# Designing a minibinder against an OmpR/PhoB-type domain

The target was an OmpR/PhoB-type domain-containing protein from Pseudoalteromonas citrea.

Target sequence: MLDKTTCRLISRTETLELEHKQVVALTLLSDNAGNVVKKSDILDAVWPDTVVSEDAIYVLINSLRNILKDNARKPKYIKTISGKGYLWALLIK

Starting binder sequence: SNEIARELLEFFMQIDQEEAERMHRKLLEYLRRKGKISEEDVEEYIREEEEYIEKFGGELDKDQFYQLYGSVSNELAPYFSSVEELREVLEELQ

Predicted starting complex, target first:
């Protein structure tokens, strides 16, 4: 469970502190589950008043994968859609 | 840790695919010599890398490259004690 006020990701076994940018990105991806989130949308959400390179997105996504213990080669949560963006792949019902 | 994984990914982002493949192998051998992983582990990490690269015809685009070496960075980071250790090792192996 993501606690947006304290920037913590809470699971059965641990509580992880998240940076604000990680919270914004994770929220954007999970709120759009099943739909590709474009790199431009991530830039606008996470760095709304700053010009940053797309390299910042790669670092951010990889940090989210690390926190989620997601294997980028066999993704459970975040899939890369090459040339487009990222997809929250977990079909939660 | 996330800080160590970030440092390692940033290192991979400054080099090309040929260098990344070479550095990956050097890092694995370092970890094996330090007793952190087995020779069998080295072979498996290399096999996974090669399979991913072959999946895309041998040359990765930018998204594929960062996805692969992001994964490598996350997998290897726990074997290091600090960002300082990582930096020293990278400088020596490079």
């Amino acid at each position: 469970m993501l606690d947006k006020t304290t920037c913590r990701l809470i699971s059965r076994t641990e509580t992880l502190e998240l940076e604000h940018k990680q919270v914004v990105a994770l929220t954007l991806l999970s709120d759009n589950a099943g739909n590709v989130v474009k790199k431009s949308d991530i830039l606008d959400a996470v760095w709304p008043d700053t010009v940053v390179s797309e390299d910042a997105i790669y670092v951010l996504i990889n940090s989210l994968r690390n926190i989620l213990k997601d294997n980028a080669r066999k993704p459970k949560y975040i899939k890369t859609i090459s040339g487009k963006g990222y997809l929250w792949a977990l079909l939660i019902k | 840790s996330n800080e160590i994984a970030r440092e390692l990914l940033e290192f991979f982002m400054q080099i090309d695919q040929e260098e990344a493949e070479r550095m990956h192998r050097k890092l694995l051998e370092y970890l094996r010599r330090k007793g952190k992983i087995s020779e069998e582990d080295v072979e498996e990490y290399i096999r996974e890398e090669e399979e991913y690269i072959e999946k895309f015809g041998g040359e990765l685009d930018k998204d594929q490259f960062y996805q692969l070496y992001g994964s490598v960075s996350n997998e290897l980071a726990p074997y290091f004690s600090s960002v300082e250790e990582l930096r020293e090792v990278l400088e020596e192996l490079q």

All structures and binding outcomes described here were predicted by computer, and none was measured.

## Helices 3 and 4 beside target R73

For the first mutant, E75A, the predicted binding verdict was unfavorable. In the starting design, which served as the baseline, E75 on binder helix 4 formed a salt bridge with R73 in a target loop. Alanine, short and uncharged, made no lasting contact. Binder E48 gained some packing against R73, but this apparently did not replace the lost charge pair.

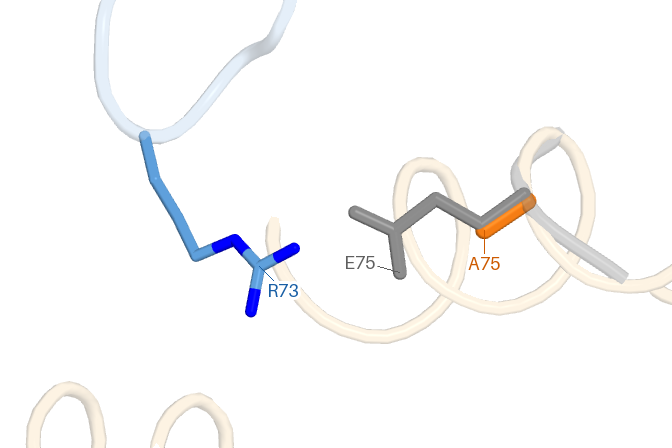
E75A is shown near target R73, with the old side chain in gray, the new one in orange and the target in blue. Throughout, dashed lines are the polar contacts of just the one model drawn; the text counts only contacts that most of the models share.

The model's output for E48K was severely impaired binding. E48, on binder helix 3, had formed another salt bridge with target R73. The mutant could not be placed reliably on the target, so its contacts were unknown. The likely cause was charge reversal, which put a repelling lysine where an acid had attracted the arginine.

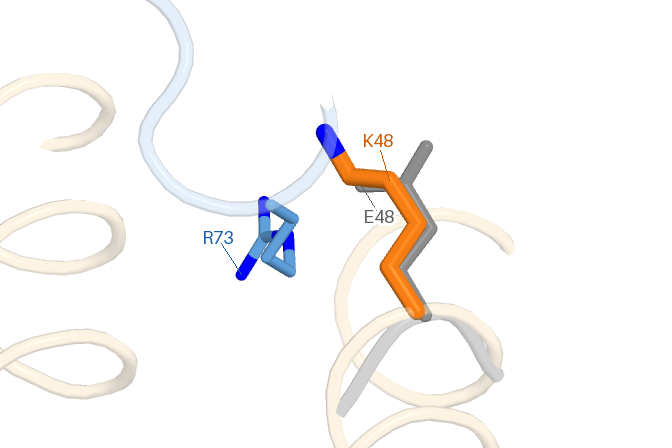
E48K is overlaid on the baseline pose beside target R73.

Swapping in L68V left a weaker predicted binder. L68, on binder helix 4, had only grazed target R73, and the shorter valine had no persistent contact. Nearby, binder D61 and D63 lost their contacts with target S82, while binder Q67 lost its hydrogen bond to the backbone of target A72 and gained packing against target T80. Valine branches close to the backbone and suits helices less well than leucine, so it may have unsettled these neighbors.

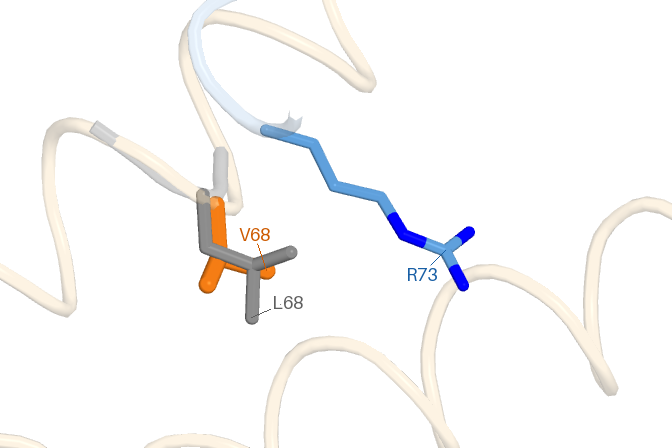
L68V is shown with target R73.

## Helices 1 and 4 across the target surface

With A5S, predicted affinity was neither raised nor lowered. A5, on binder helix 1, had brushed target N66, and serine lay just as lightly against target N62 and N66. The added hydroxyl found no steady hydrogen bond, and this peripheral position seemed to accept either small residue. The swap was not kept.

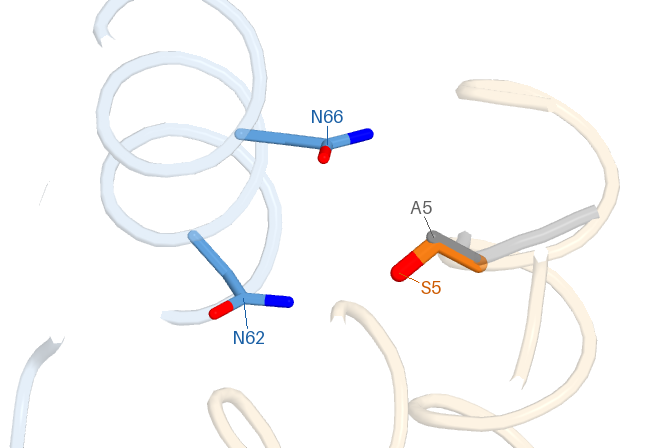
A5S is shown with target N62 and N66.

The computed verdict on L9K was strongly unfavorable. L9, a turn further along binder helix 1, had rested against N62 on a target helix. The lysine mutant gave no trustworthy binding arrangement. Leucine offers a compact, nonpolar surface, and a charged group that must shed water to occupy the same space was plausibly a poor substitute.

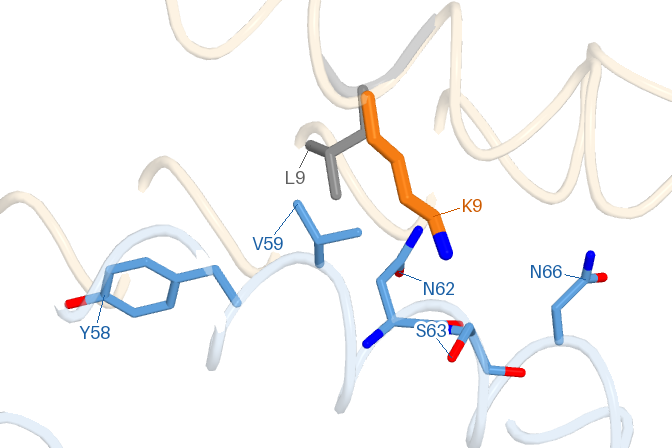
L9K is overlaid on the baseline pose among target Y58, V59, N62, S63 and N66.

For E75F, the model reported impaired binding. The salt bridge from binder helix 4 to target R73 disappeared again. An aromatic ring can stack against arginine, but this phenylalanine never settled on the target. Since both a small and a large nonpolar residue had fallen short, the value of E75 probably lay in its charge.

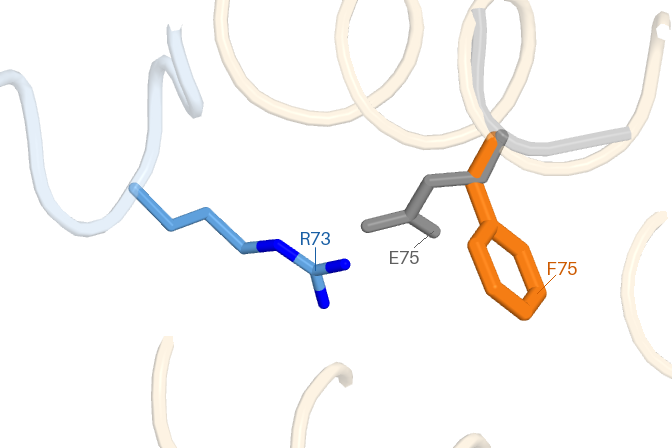
E75F is shown with target R73.

The Q64K swap was predicted to make a much weaker binder. Q64, on binder helix 4, had only skimmed target S82, and lysine skimmed target T80 and S82. Elsewhere, the hydrogen bonds from binder D61 to target S82 and from binder N2 to target N66 were lost. Added positive charge may have been unwelcome on a target face bearing K39, R65 and R73, but the slight local contacts did not explain so large a drop.

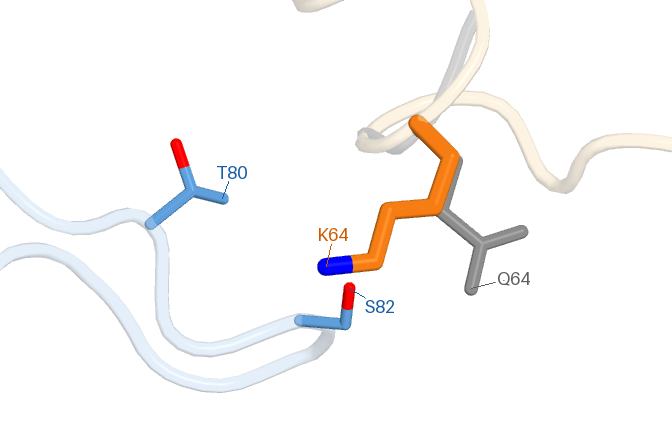
Q64K is shown with target T80 and S82.

M13H sharply lowered predicted affinity relative to the baseline. M13, on binder helix 1, had lain across target D55 and V59. Histidine kept the contact with D55 but lost the one with V59. A flexible, nonpolar methionine can mold itself around a valine, which the stiffer, more polar ring presumably could not do.

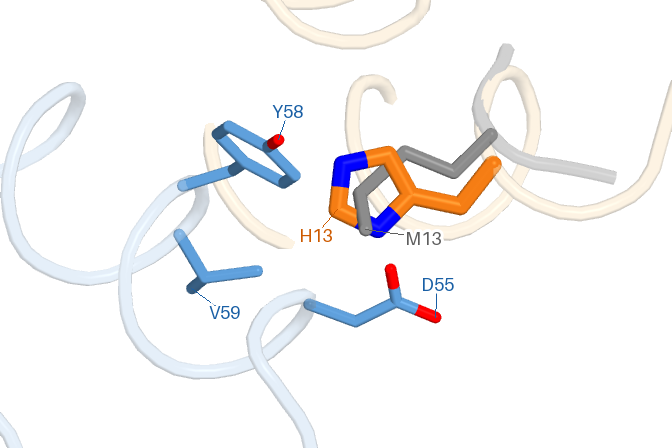
M13H is shown with target D55, Y58 and V59.

## The target loop from N71 to R73

For S71W, the predicted verdict was unfavorable. S71, on binder helix 4, had sat loosely near target N62, N71, A72 and R73. Tryptophan pressed against A72 and R73, but binder Y52 lost its packing with R73 and binder E75 lost its salt bridge. The bulky ring seemed to have gained its contacts by crowding out the arginine's existing partners.

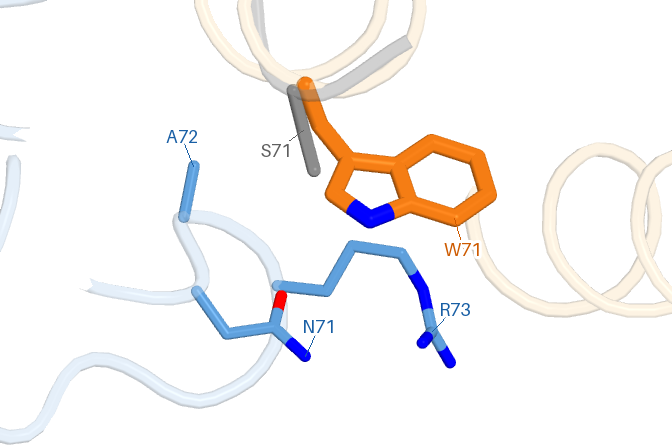
S71W is shown with target N71, A72 and R73.

The model's output for S71D was improved binding. Where serine had made only glancing contacts, aspartate fitted against target N71, A72 and R73, hydrogen-bonded to the backbone of A72 and R73, and formed a salt bridge with R73. A short carboxylate can accept bonds from backbone NH groups while pairing with an arginine, which probably explained the gain.

The surrounding contacts shifted too. Binder N2 gained a hydrogen bond to the backbone of target S63, binder N74 gained one to target N66, and binder Q67 packed against target T80. Binder E48 gave up its salt bridge with target R73, and binder D61 and D63 lost contacts with target S82. The S71D mutant became the baseline.

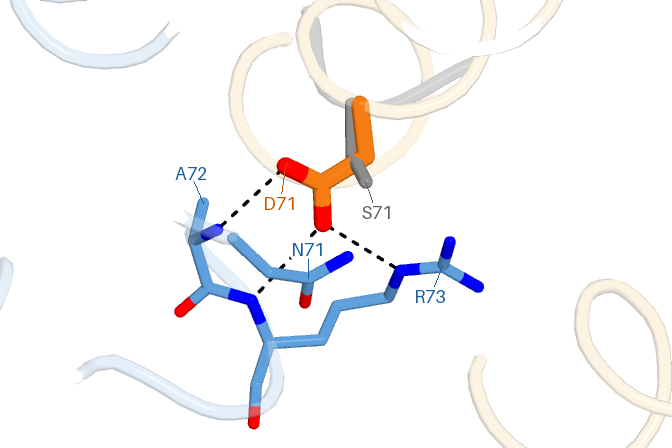
S71D is shown with target N71, A72 and R73.

Introducing Y52L into this baseline gave a weaker predicted binder. Y52, on binder helix 3, had leaned against target R73, which leucine hardly reached. Binder L68 also lost the packing it had by then acquired with R73. Binder E48 regained its salt bridge and binder D63 hydrogen-bonded to target S82, but neither made up the difference. The broad tyrosine ring probably supported the flat, charged end of the arginine better than a branched aliphatic chain could.

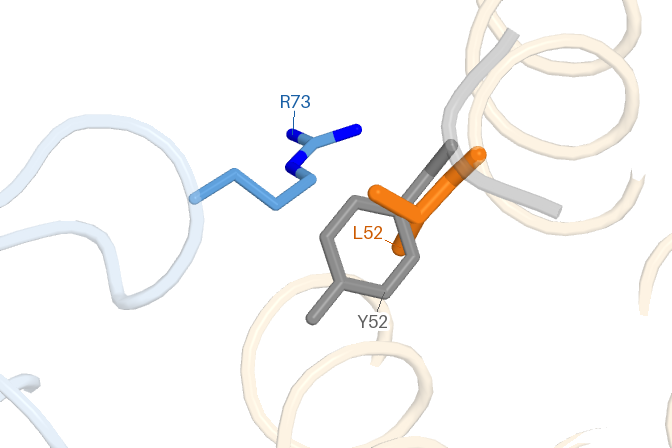
Y52L is shown with target R73.

## The helical face and neighboring loops of the target

With N74Q, computed affinity fell steeply. N74, on binder helix 4, had hydrogen-bonded to both the side chain and the backbone of target N62, and had bonded to and packed against target N66. Glutamine kept the N62 side-chain bond and lay against target R65 and N66, but lost the other hydrogen bonds. Binder N2 also lost its bond to the backbone of target S63, while gaining packing with N66. The amide group was unchanged, so the extra methylene probably carried it past the spot where it could serve several partners.

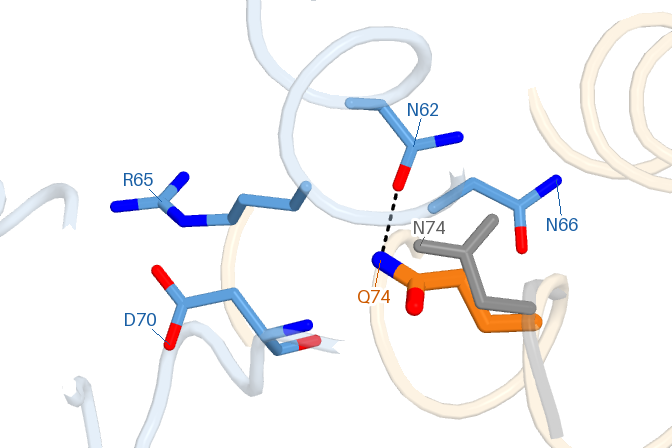
N74Q is shown with target N62, R65, N66 and D70.

The predicted verdict on D63H was neutral. D63, on binder helix 4, had formed a salt bridge with target K39 and hydrogen bonds to target Y58 and the backbone of target G83. Histidine kept only the Y58 bond, but also packed against that ring. Binder N2 gained contacts with target Q22 and N66, and binder L9 with target V59, while binder Q67 lost its packing with target T80. Gains and losses may have roughly canceled, and the baseline kept its aspartate.

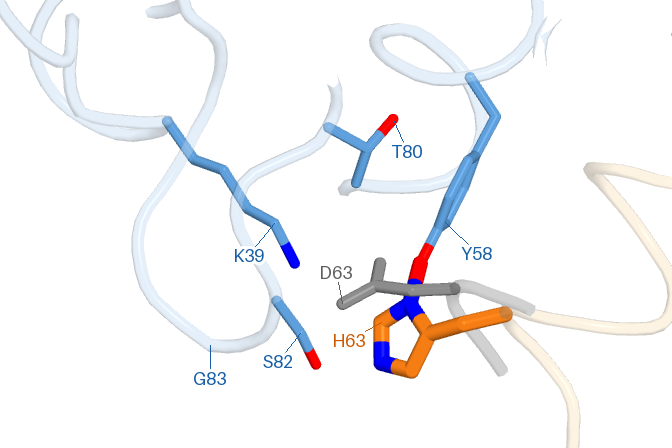
D63H is shown with target K39, Y58, T80, S82 and G83.

For L9W, the model reported greatly impaired binding. Binder L9 had contacted target N62, and tryptophan covered target V59 as well, but binder N74 lost its hydrogen bond to the N62 backbone. The large ring may have wedged the helices out of register. Together with L9K, this suggested that the position needed a side chain both nonpolar and moderate in size.

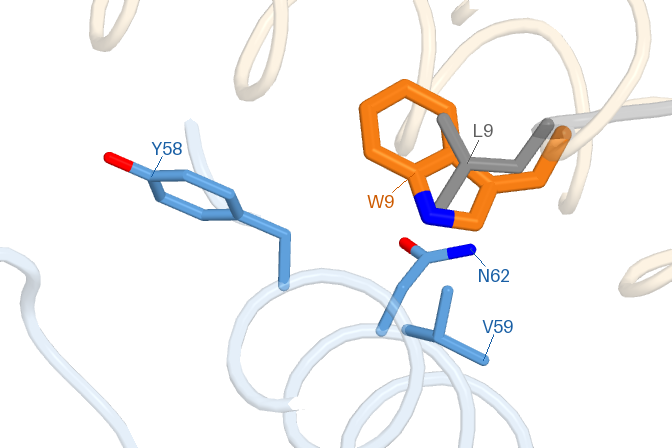
L9W is shown with target Y58, V59 and N62.

Swapping in E48D left a binder of about equal predicted strength. Since S71D, E48 on binder helix 3 had been only marginally in touch with target R73, and the same was true of aspartate. Shortening it thus broke no salt bridge and, unlike E48K in the starting design, preserved the negative charge. The swap was not carried forward.

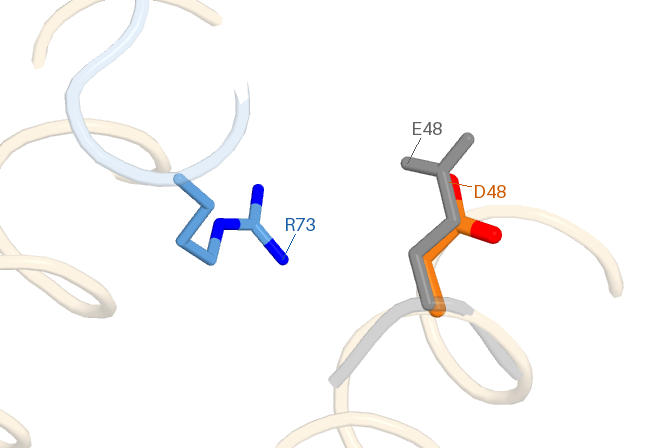
E48D is shown with target R73.

Q67D raised predicted affinity relative to the baseline. Q67, on binder helix 4, had rested against target A72 and T80. Aspartate retained both contacts, hydrogen-bonded to T80 and formed a salt bridge with target R65. Binder D63 also recovered its packing with target S82. Giving R65 a charged partner apparently outweighed losses on binder helix 1, where N2 lost its hydrogen bonds to target S63 and N66, and R6 lost a salt bridge with target E19. The swap was kept.

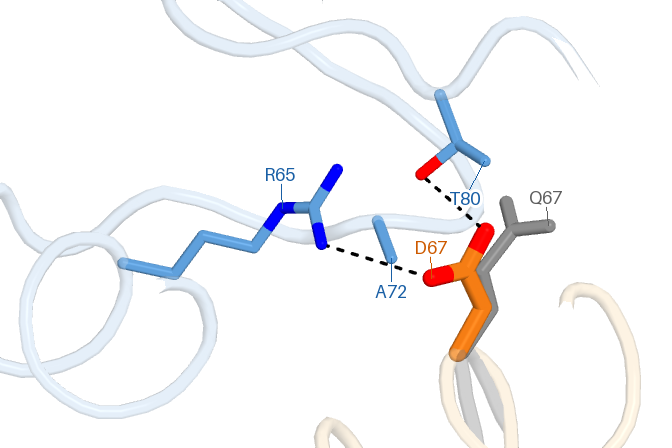
Q67D is shown with target R65, A72 and T80.

## What the target wanted from a binder

The best design was Q67D/S71D. Its interface was modelled with confidence, and its predicted binding was far better than that of the starting design.

Final binder sequence: SNEIARELLEFFMQIDQEEAERMHRKLLEYLRRKGKISEEDVEEYIREEEEYIEKFGGELDKDQFYDLYGDVSNELAPYFSSVEELREVLEELQ

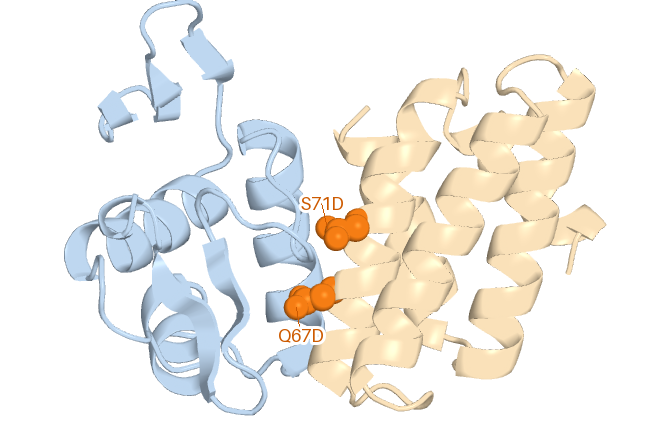
The final complex is shown with the target in pale blue, the binder in pale orange and the Q67D/S71D side chains as orange spheres.

Above all, the predictions favored acids on binder helix 4 facing the target's arginines. Binder D67 paired with target R65 and bonded to T80, binder D71 engaged target R73 and its loop backbone, and binder E75 gave R73 another charged partner. They also favored an aromatic residue at binder position 52 and leucine at 68, both lying against that arginine.

Along the target helix, the predictions preferred a close fit: a short amide at binder position 74 for target N62 and N66, a medium-sized nonpolar residue at 9 against N62, and a flexible nonpolar one at 13 over target D55 and V59. Binder R6 against target V59, binder K62 paired with target D55, and binder Y66 against target Y58 persisted but were never varied. Binder position 5 tolerated serine, 48 a shorter acid, and 63 histidine.

The swaps to avoid, by these predictions, were lysine at binder positions 9, 48 or 64, tryptophan at 9 or 71, histidine at 13, a longer amide at 74, smaller aliphatic residues at 52 or 68, and removal of the acid at 75.